Target, a DinB family protein from Flavobacteriia: MNQQEFARRLKEQILQLQKEVENAFYFMEAEELNMKPSEKSWSILQCIEHLNLTNAYYVKAVNRAIAKNTYPDASTESYKMGTWGKFMTEAMRPKGGNIRWKMKTFQKLRPLNEVNPKARLVEHVVFEKFNEDMSALLAALEDAPKAPWKKVKIKTLLGGMLKLRLGDAIAFVIAHSQRHVEQAMKVKRAMHG

Starting binder, a nanobody (VHH) numbered sequentially along its chain: QVQLVESGGGLVQAGGSLRLSCTASGRTDSVRFMAWFRQAPGKERDRVSAIDLNKGWTWYHDSVKGRFTISRDNAKNTVYLQMNSLKPEDTAVYYCAARYIGYSDPSGPSLYWGQGTQVTVSS

Structure prediction before any mutation:
Amino acid sequence: MNQQEFARRLKEQILQLQKEVENAFYFMEAEELNMKPSEKSWSILQCIEHLNLTNAYYVKAVNRAIAKNTYPDASTESYKMGTWGKFMTEAMRPKGGNIRWKMKTFQKLRPLNEVNPKARLVEHVVFEKFNEDMSALLAALEDAPKAPWKKVKIKTLLGGMLKLRLGDAIAFVIAHSQRHVEQAMKVKRAMHG
Amino acid sequence: QVQLVESGGGLVQAGGSLRLSCTASGRTDSVRFMAWFRQAPGKERDRVSAIDLNKGWTWYHDSVKGRFTISRDNAKNTVYLQMNSLKPEDTAVYYCAARYIGYSDPSGPSLYWGQGTQVTVSS
């Protein structure tokens, strides 16, 4: 699969994710959206705000990497995810509505952008930022195939000097976003029953 | 502040049609998402249809797919619900709702409801 076709598939996943968030959460009341299932668990808005904190970094890193690394014919190059990038991506991705790997597995590698567990969040601010970051990632994917995805690396927020190939990093960001949207869906389902 | 005004409800025979309108006023430039809900006596309020005003994405409850169509006129800040092949089980109060997104003032609610309009479908 070439980089252009891989980018198209990633864009489809982002669009589906935006649609899922809108359909699931946009007509819930602020009190429901801020309800924590327990003292140690995130509310729906805290799940989305965690994505806002992490995705802002990745959007900037992806755009910077593309801008610095464009060359002719990159978009037609074949791409296959690296073994580590594929492992990290699939570890984050929910499977059948289940979150397989707990955040404790990555706790030592976790970024400093944790959501304040006591914060009450303003839903329209959180939703707008999520949509802005997802739309910025869509826009970045228009130009991303112009960079050599195998050679360009993105530093992750998992701590240390962990880096992923450009294409793997984008796939990881999407899988991480799917994970926390599914976590938010579980919170919603628990309210109803 | 956003105000929502529904119109177009009424009494109709089974198999008939109605068109509901919902017009938003006030700070409408940040209204992102609008929906129709309905509530029958003794039942919870259910979402019937929704539309993303910027992207044009629509959603329909399975019970109304193929019979109801949501549409928009952004110039008039209005959404419509065309209801065809109406059944007695469609009888309810229909509410318009709007999600106001993308302003920096956190002080007010961002989910708004209309007062509702009665739809009655007789057999």

The site spanned two stretches of the target: a helix and loop from Leu15 to Glu29, and a largely helical segment from Val122 to Glu132. All structures and binding outcomes here came from computation, and none was measured.

At the start, the binder's Phe33, Ala35, Phe37, Ala97 and Leu111 surrounded target Phe27, while its Trp57 and Trp59 lay along the first helix. From CDR3, Arg99 hydrogen-bonded to the backbone of target Tyr26 and Met28, rested against Tyr26 and formed a salt bridge with target Glu123. Each candidate was made by mutating the running best and was then compared with it.

The first candidate changed Ile101 to Leu, Gly108 to Asp and Ser110 to Asn, all in CDR3, and was a much poorer predicted binder. Ile101 had lain against target His124, Phe127 and Glu128, whereas Leu met Tyr26 and Phe127. Asn110 lacked the serine's hydrogen bond to target Glu123, and position 108 remained peripheral. Binder Asp105 and Trp113 also lost hydrogen bonds, suggesting a wider shift that could not be assigned to one mutation.

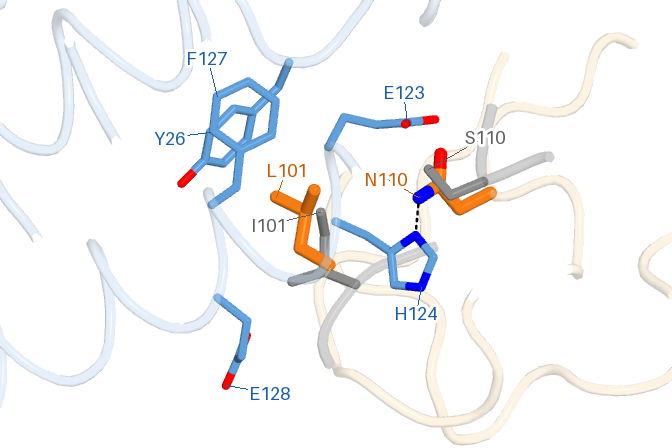
Ile101 to Leu and Ser110 to Asn near target Tyr26, Glu123, His124 and Phe127, with old side chains gray, new ones orange and target residues blue. Only one of the repeated predictions is pictured each time, with dashes for its possible hydrogen bonds; the description keeps to bonds found in a majority of the models.

Ala35 to Tyr in CDR1, with Arg99 to Gly and Tyr103 to Trp in CDR3, came out far behind in the prediction. No reliable pose emerged. Glycine could supply none of the arginine's side-chain bonds, and tyrosine may have crowded target Phe27. Tyr103 had only grazed the target.

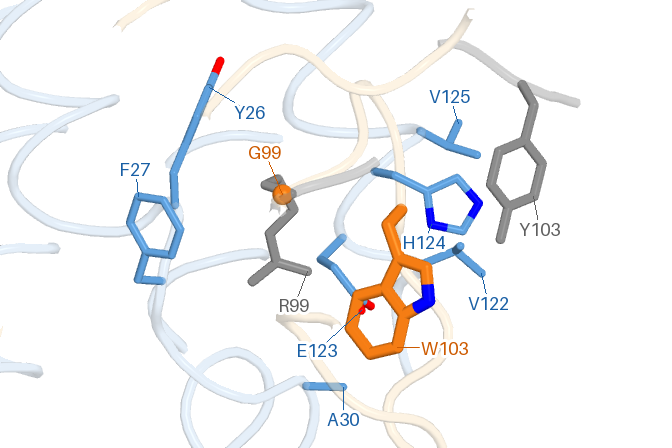
Arg99 to Gly and Tyr103 to Trp, overlaid on the earlier pose, near target Tyr26, Glu123 and His124.

Changing Gly102 to Ser and Tyr103 to Arg gave a better predicted binder, which became the running best. Position 102 hardly touched the target in either form. Arg103, however, lay against target Val125 and Glu128 and made a salt bridge with Glu132. That charge pairing plausibly outweighed the nearby positive target Lys129, though neither mutation was tried alone.

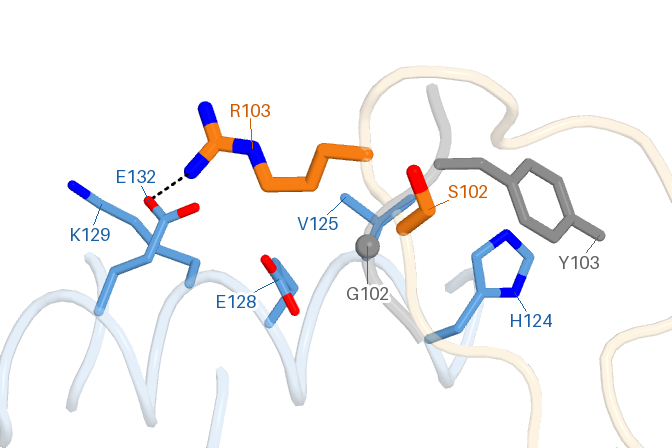
Gly102 to Ser and Tyr103 to Arg beside target His124, Glu128, Lys129 and Glu132.

With Ala98 to Ile and Leu111 to His in CDR3, the next candidate fell far behind in the prediction and had no dependable pose. Leu111 had rested on target Phe27 and Glu29, and Ala98 had just brushed Phe27. A polar histidine or the added bulk at 98 may have disturbed the fit around that ring.

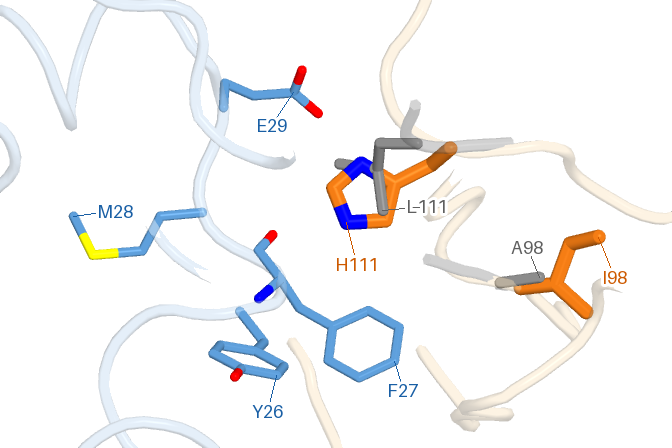
Ala98 to Ile and Leu111 to His near target Tyr26, Phe27 and Glu29.

Arg99 to Ser with Ile101 to Tyr made a much poorer predicted binder, whose placement was uncertain. Serine was uncharged and probably too short to link the target's Tyr26 loop to Glu123. Tyrosine also brought a large ring where Ile101 had fitted among target Tyr26, His124, Phe127 and Glu128.

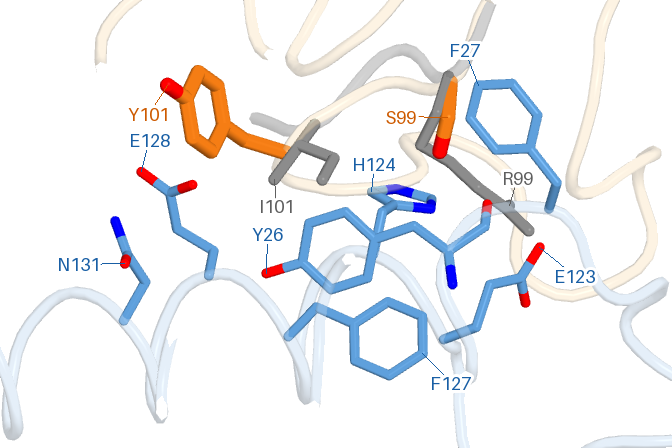
Arg99 to Ser and Ile101 to Tyr, overlaid on the earlier pose, near target Tyr26, Glu123 and Phe127.

The CDR3 pair Tyr100 to Ile and Asp105 to Glu came out ahead in the prediction and was carried forward. Both positions only skimmed target His124 before and after, and binder Ser110 lost its hydrogen bond to that histidine. The contacts did not explain the gain.

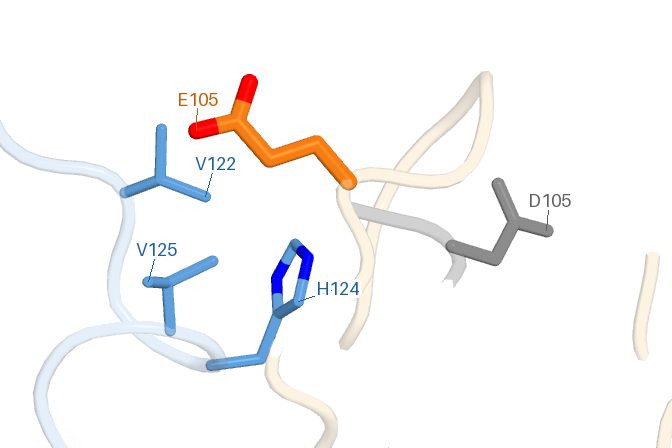
Asp105 to Glu near target Val122, His124 and Val125.

Arg99 to Met and Ile100 to Arg together left the candidate far behind in the prediction, without a trustworthy pose. Methionine kept much of the arginine's length but could not pair with target Glu123 or donate hydrogen bonds to the loop backbone. An arginine next door, at a position with little target contact, apparently did not compensate.

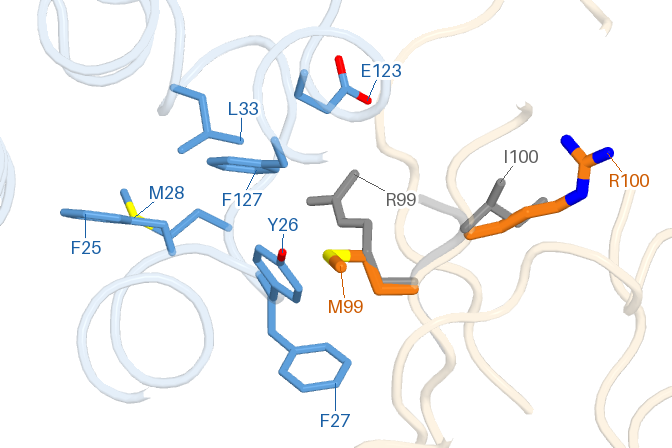
Arg99 to Met and Ile100 to Arg, overlaid on the earlier pose, near target Tyr26, Met28 and Glu123.

A candidate combining Asp52 to Lys in CDR2 with Ile101 to Thr and Leu111 to Gly was a far poorer predicted binder. It could not be placed with confidence. Asp52 had sat against the like-charged target Glu22, so lysine might have suited that spot. The other two mutations, however, removed nonpolar surface facing target Tyr26, Phe27 and Phe127, which may have masked any benefit.

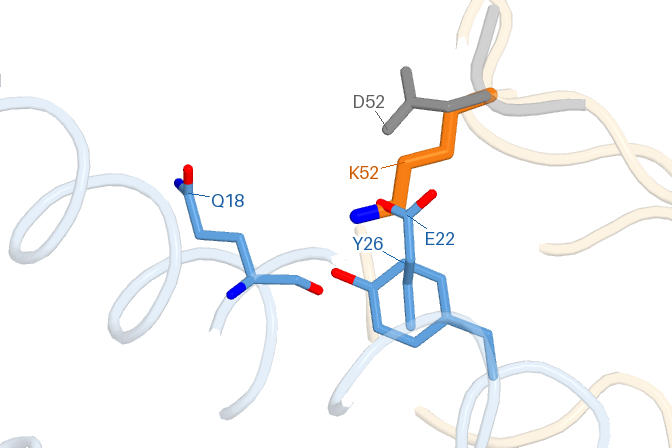
Asp52 to Lys, overlaid on the earlier pose, near target Gln18, Glu22 and Tyr26.

The prediction put Ser104 to Tyr with Leu111 to Tyr, both in CDR3, far behind, and the pose was unresolved. Ser104 had made no consistent target contact. Leu111 had now been replaced by His, Gly and Tyr, always alongside other mutations, and the shared result suggested that a medium aliphatic side chain suited target Phe27.

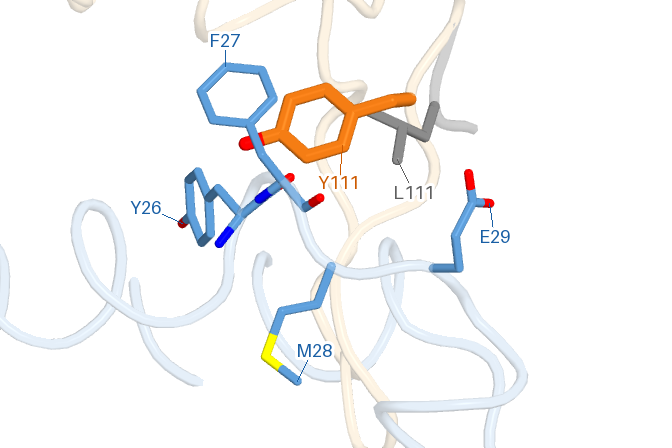
Leu111 to Tyr, overlaid on the earlier pose, near target Phe27 and Glu29.

Phe33 to Tyr and Ala35 to Trp in CDR1, plus Ser110 to Leu, produced a much poorer predicted binder with no settled pose. Phe33 had touched target Glu22, Tyr26 and Phe27. Tryptophan probably needed more room than Ala35 had occupied beside Phe27, and leucine could not keep the serine's hydrogen bond to target Glu123.

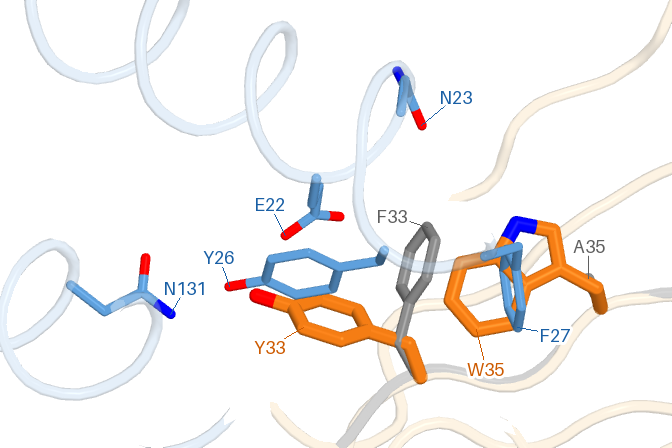
Phe33 to Tyr and Ala35 to Trp, overlaid on the earlier pose, near target Glu22, Tyr26 and Phe27.

Ala50 to Tyr in CDR2 and Ile101 to Lys came out far behind in the prediction. Tyr50 gained a hydrogen bond to target Glu22 and lay against Asn23 and Phe27, where alanine had scarcely reached. Lys101 kept contact with target Glu128 but left Tyr26 and Phe127, and binder Arg99 no longer rested on Tyr26. Losing this packing against aromatic rings may have cost more than the new contacts returned.

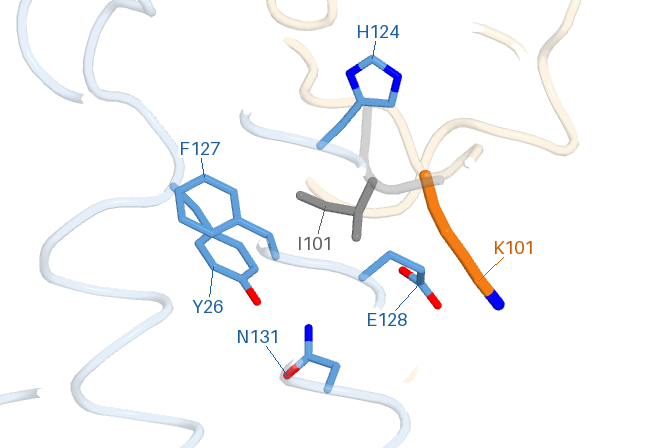
Ile101 to Lys near target Tyr26, Phe127 and Glu128.

Asp52 to Pro with Trp59 to Tyr was a far poorer predicted binder, again lacking a reliable pose. Proline removed the like charge beside target Glu22 but may have distorted CDR2, while tyrosine offered target Asn23 a smaller ring than tryptophan had.

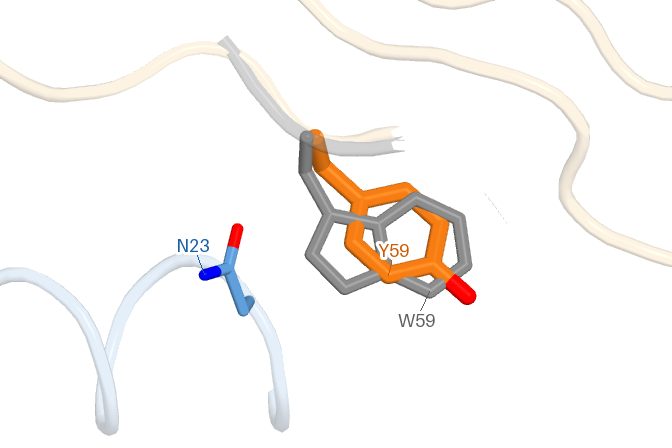
Trp59 to Tyr, overlaid on the earlier pose, beside target Asn23.

Phe33 to Ala, Ile101 to Leu and Ser107 to Ile came out ahead in the prediction and became the running best. Ala33 still touched target Phe27 but gave up Glu22 and Tyr26. Leu101 kept the isoleucine's contacts with target Tyr26, Phe127 and Glu128 and added His124, while position 107 in CDR3 had no lasting contact. The smaller residue at 33 may have let CDR3 settle differently. Leu101 had also appeared in the first candidate, so its value probably depended on the accompanying residues.

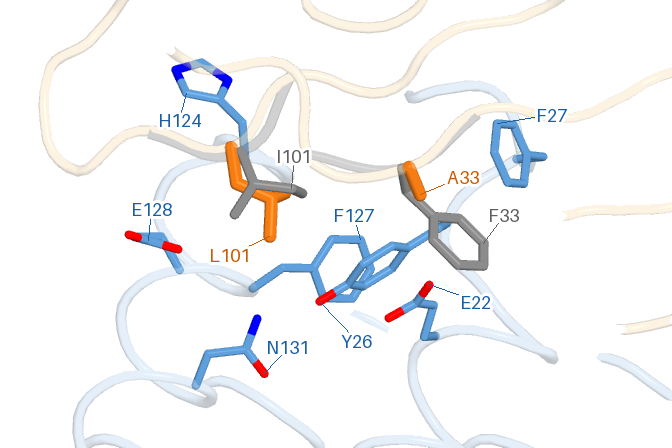
Phe33 to Ala and Ile101 to Leu among target Tyr26, Phe27, His124 and Phe127.

Ser102 to Thr with Ser104 to Asp was about level in the prediction and was not kept. Both serines had by now formed backbone hydrogen bonds with target His124. Thr102 replaced its bond with packing on that residue, and Asp104 retained its own, so the mutations may have amounted to an even trade.

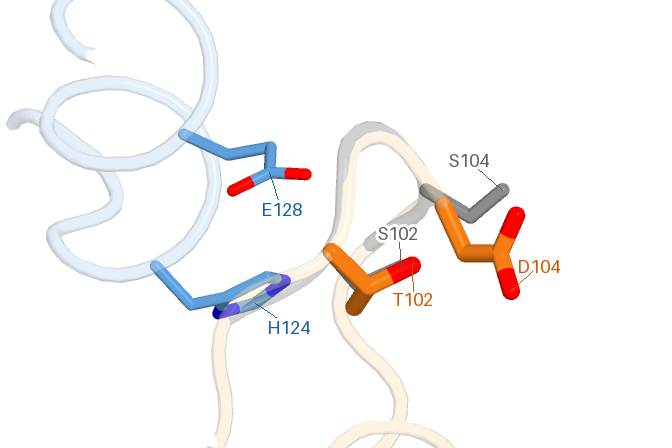
Ser102 to Thr and Ser104 to Asp near target His124 and Glu128.

Lys55 to Tyr in CDR2, paired with Ser104 to Asp, made neither a better nor a poorer predicted binder, and the running best stood. Tyrosine rested on target Leu15, which lysine had barely reached. Possibly offsetting this, Asp104 lost its hold on target His124, and binder Arg32 lost a salt bridge with target Glu128.

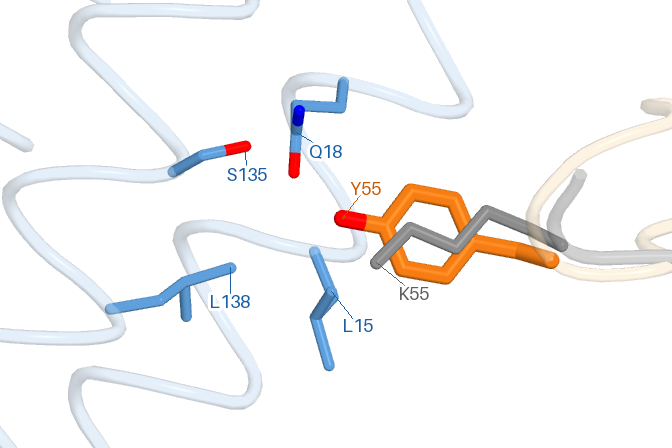
Lys55 to Tyr near target Leu15 and Gln18.

Asn54 to Tyr in CDR2 and Pro109 to Lys in CDR3 left the prediction essentially unchanged and were not adopted. Neither position contacted the target consistently before or after. Binder Arg32 again lost its bridge to target Glu128, suggesting that this pairing contributed little.

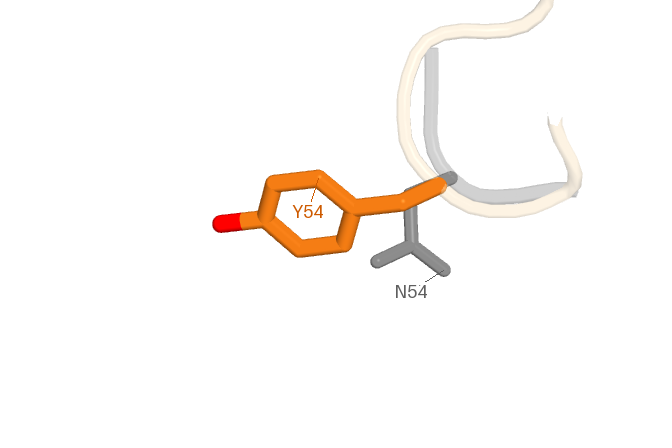
Asn54 to Tyr, with no target residue close enough to be drawn.

The best design overall carried Phe33 to Ala, Tyr100 to Ile, Ile101 to Leu, Gly102 to Ser, Tyr103 to Arg, Asp105 to Glu and Ser107 to Ile. It was a far better predicted binder than the start, with a confidently modelled interface.

Final sequence: QVQLVESGGGLVQAGGSLRLSCTASGRTDSVRAMAWFRQAPGKERDRVSAIDLNKGWTWYHDSVKGRFTISRDNAKNTVYLQMNSLKPEDTAVYYCAARILSRSEPIGPSLYWGQGTQVTVSS

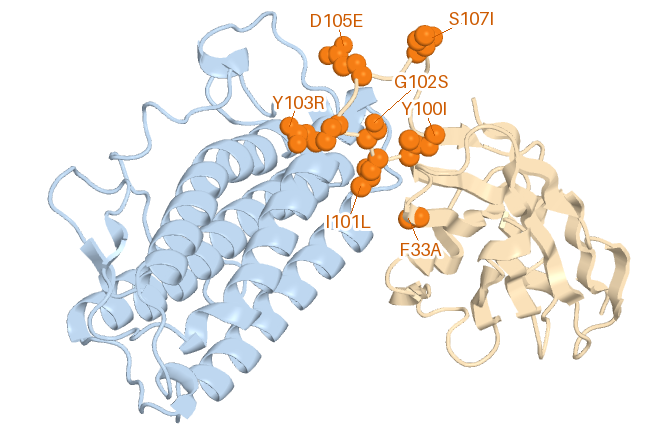
The final complex, with the target pale blue, the binder pale orange and side chains that differ from the start as orange spheres.

With mutations always tested in groups, preferences at single positions remained inferences. The predictions favored enclosing target Phe27 with the binder's small Ala33, Ala35 and Ala97, aromatic Phe37 and aliphatic Leu111. They favored Arg99 to join the target's loop backbone to Glu123, and Leu or Ile at 101 against target Tyr26 and Phe127. The better designs also had Arg103 facing target Glu132, the small hydroxyl of Ser110 bonding to target Glu123, and Trp57 and Trp59 along the first helix.

The changes to avoid, by these predictions, were replacing Arg99 or Leu111, putting a large ring at 35, and placing polar or charged side chains at 101. Binder positions 54, 55, 102, 104 and 109 tolerated the mutations tried on the final design, with no predicted gain.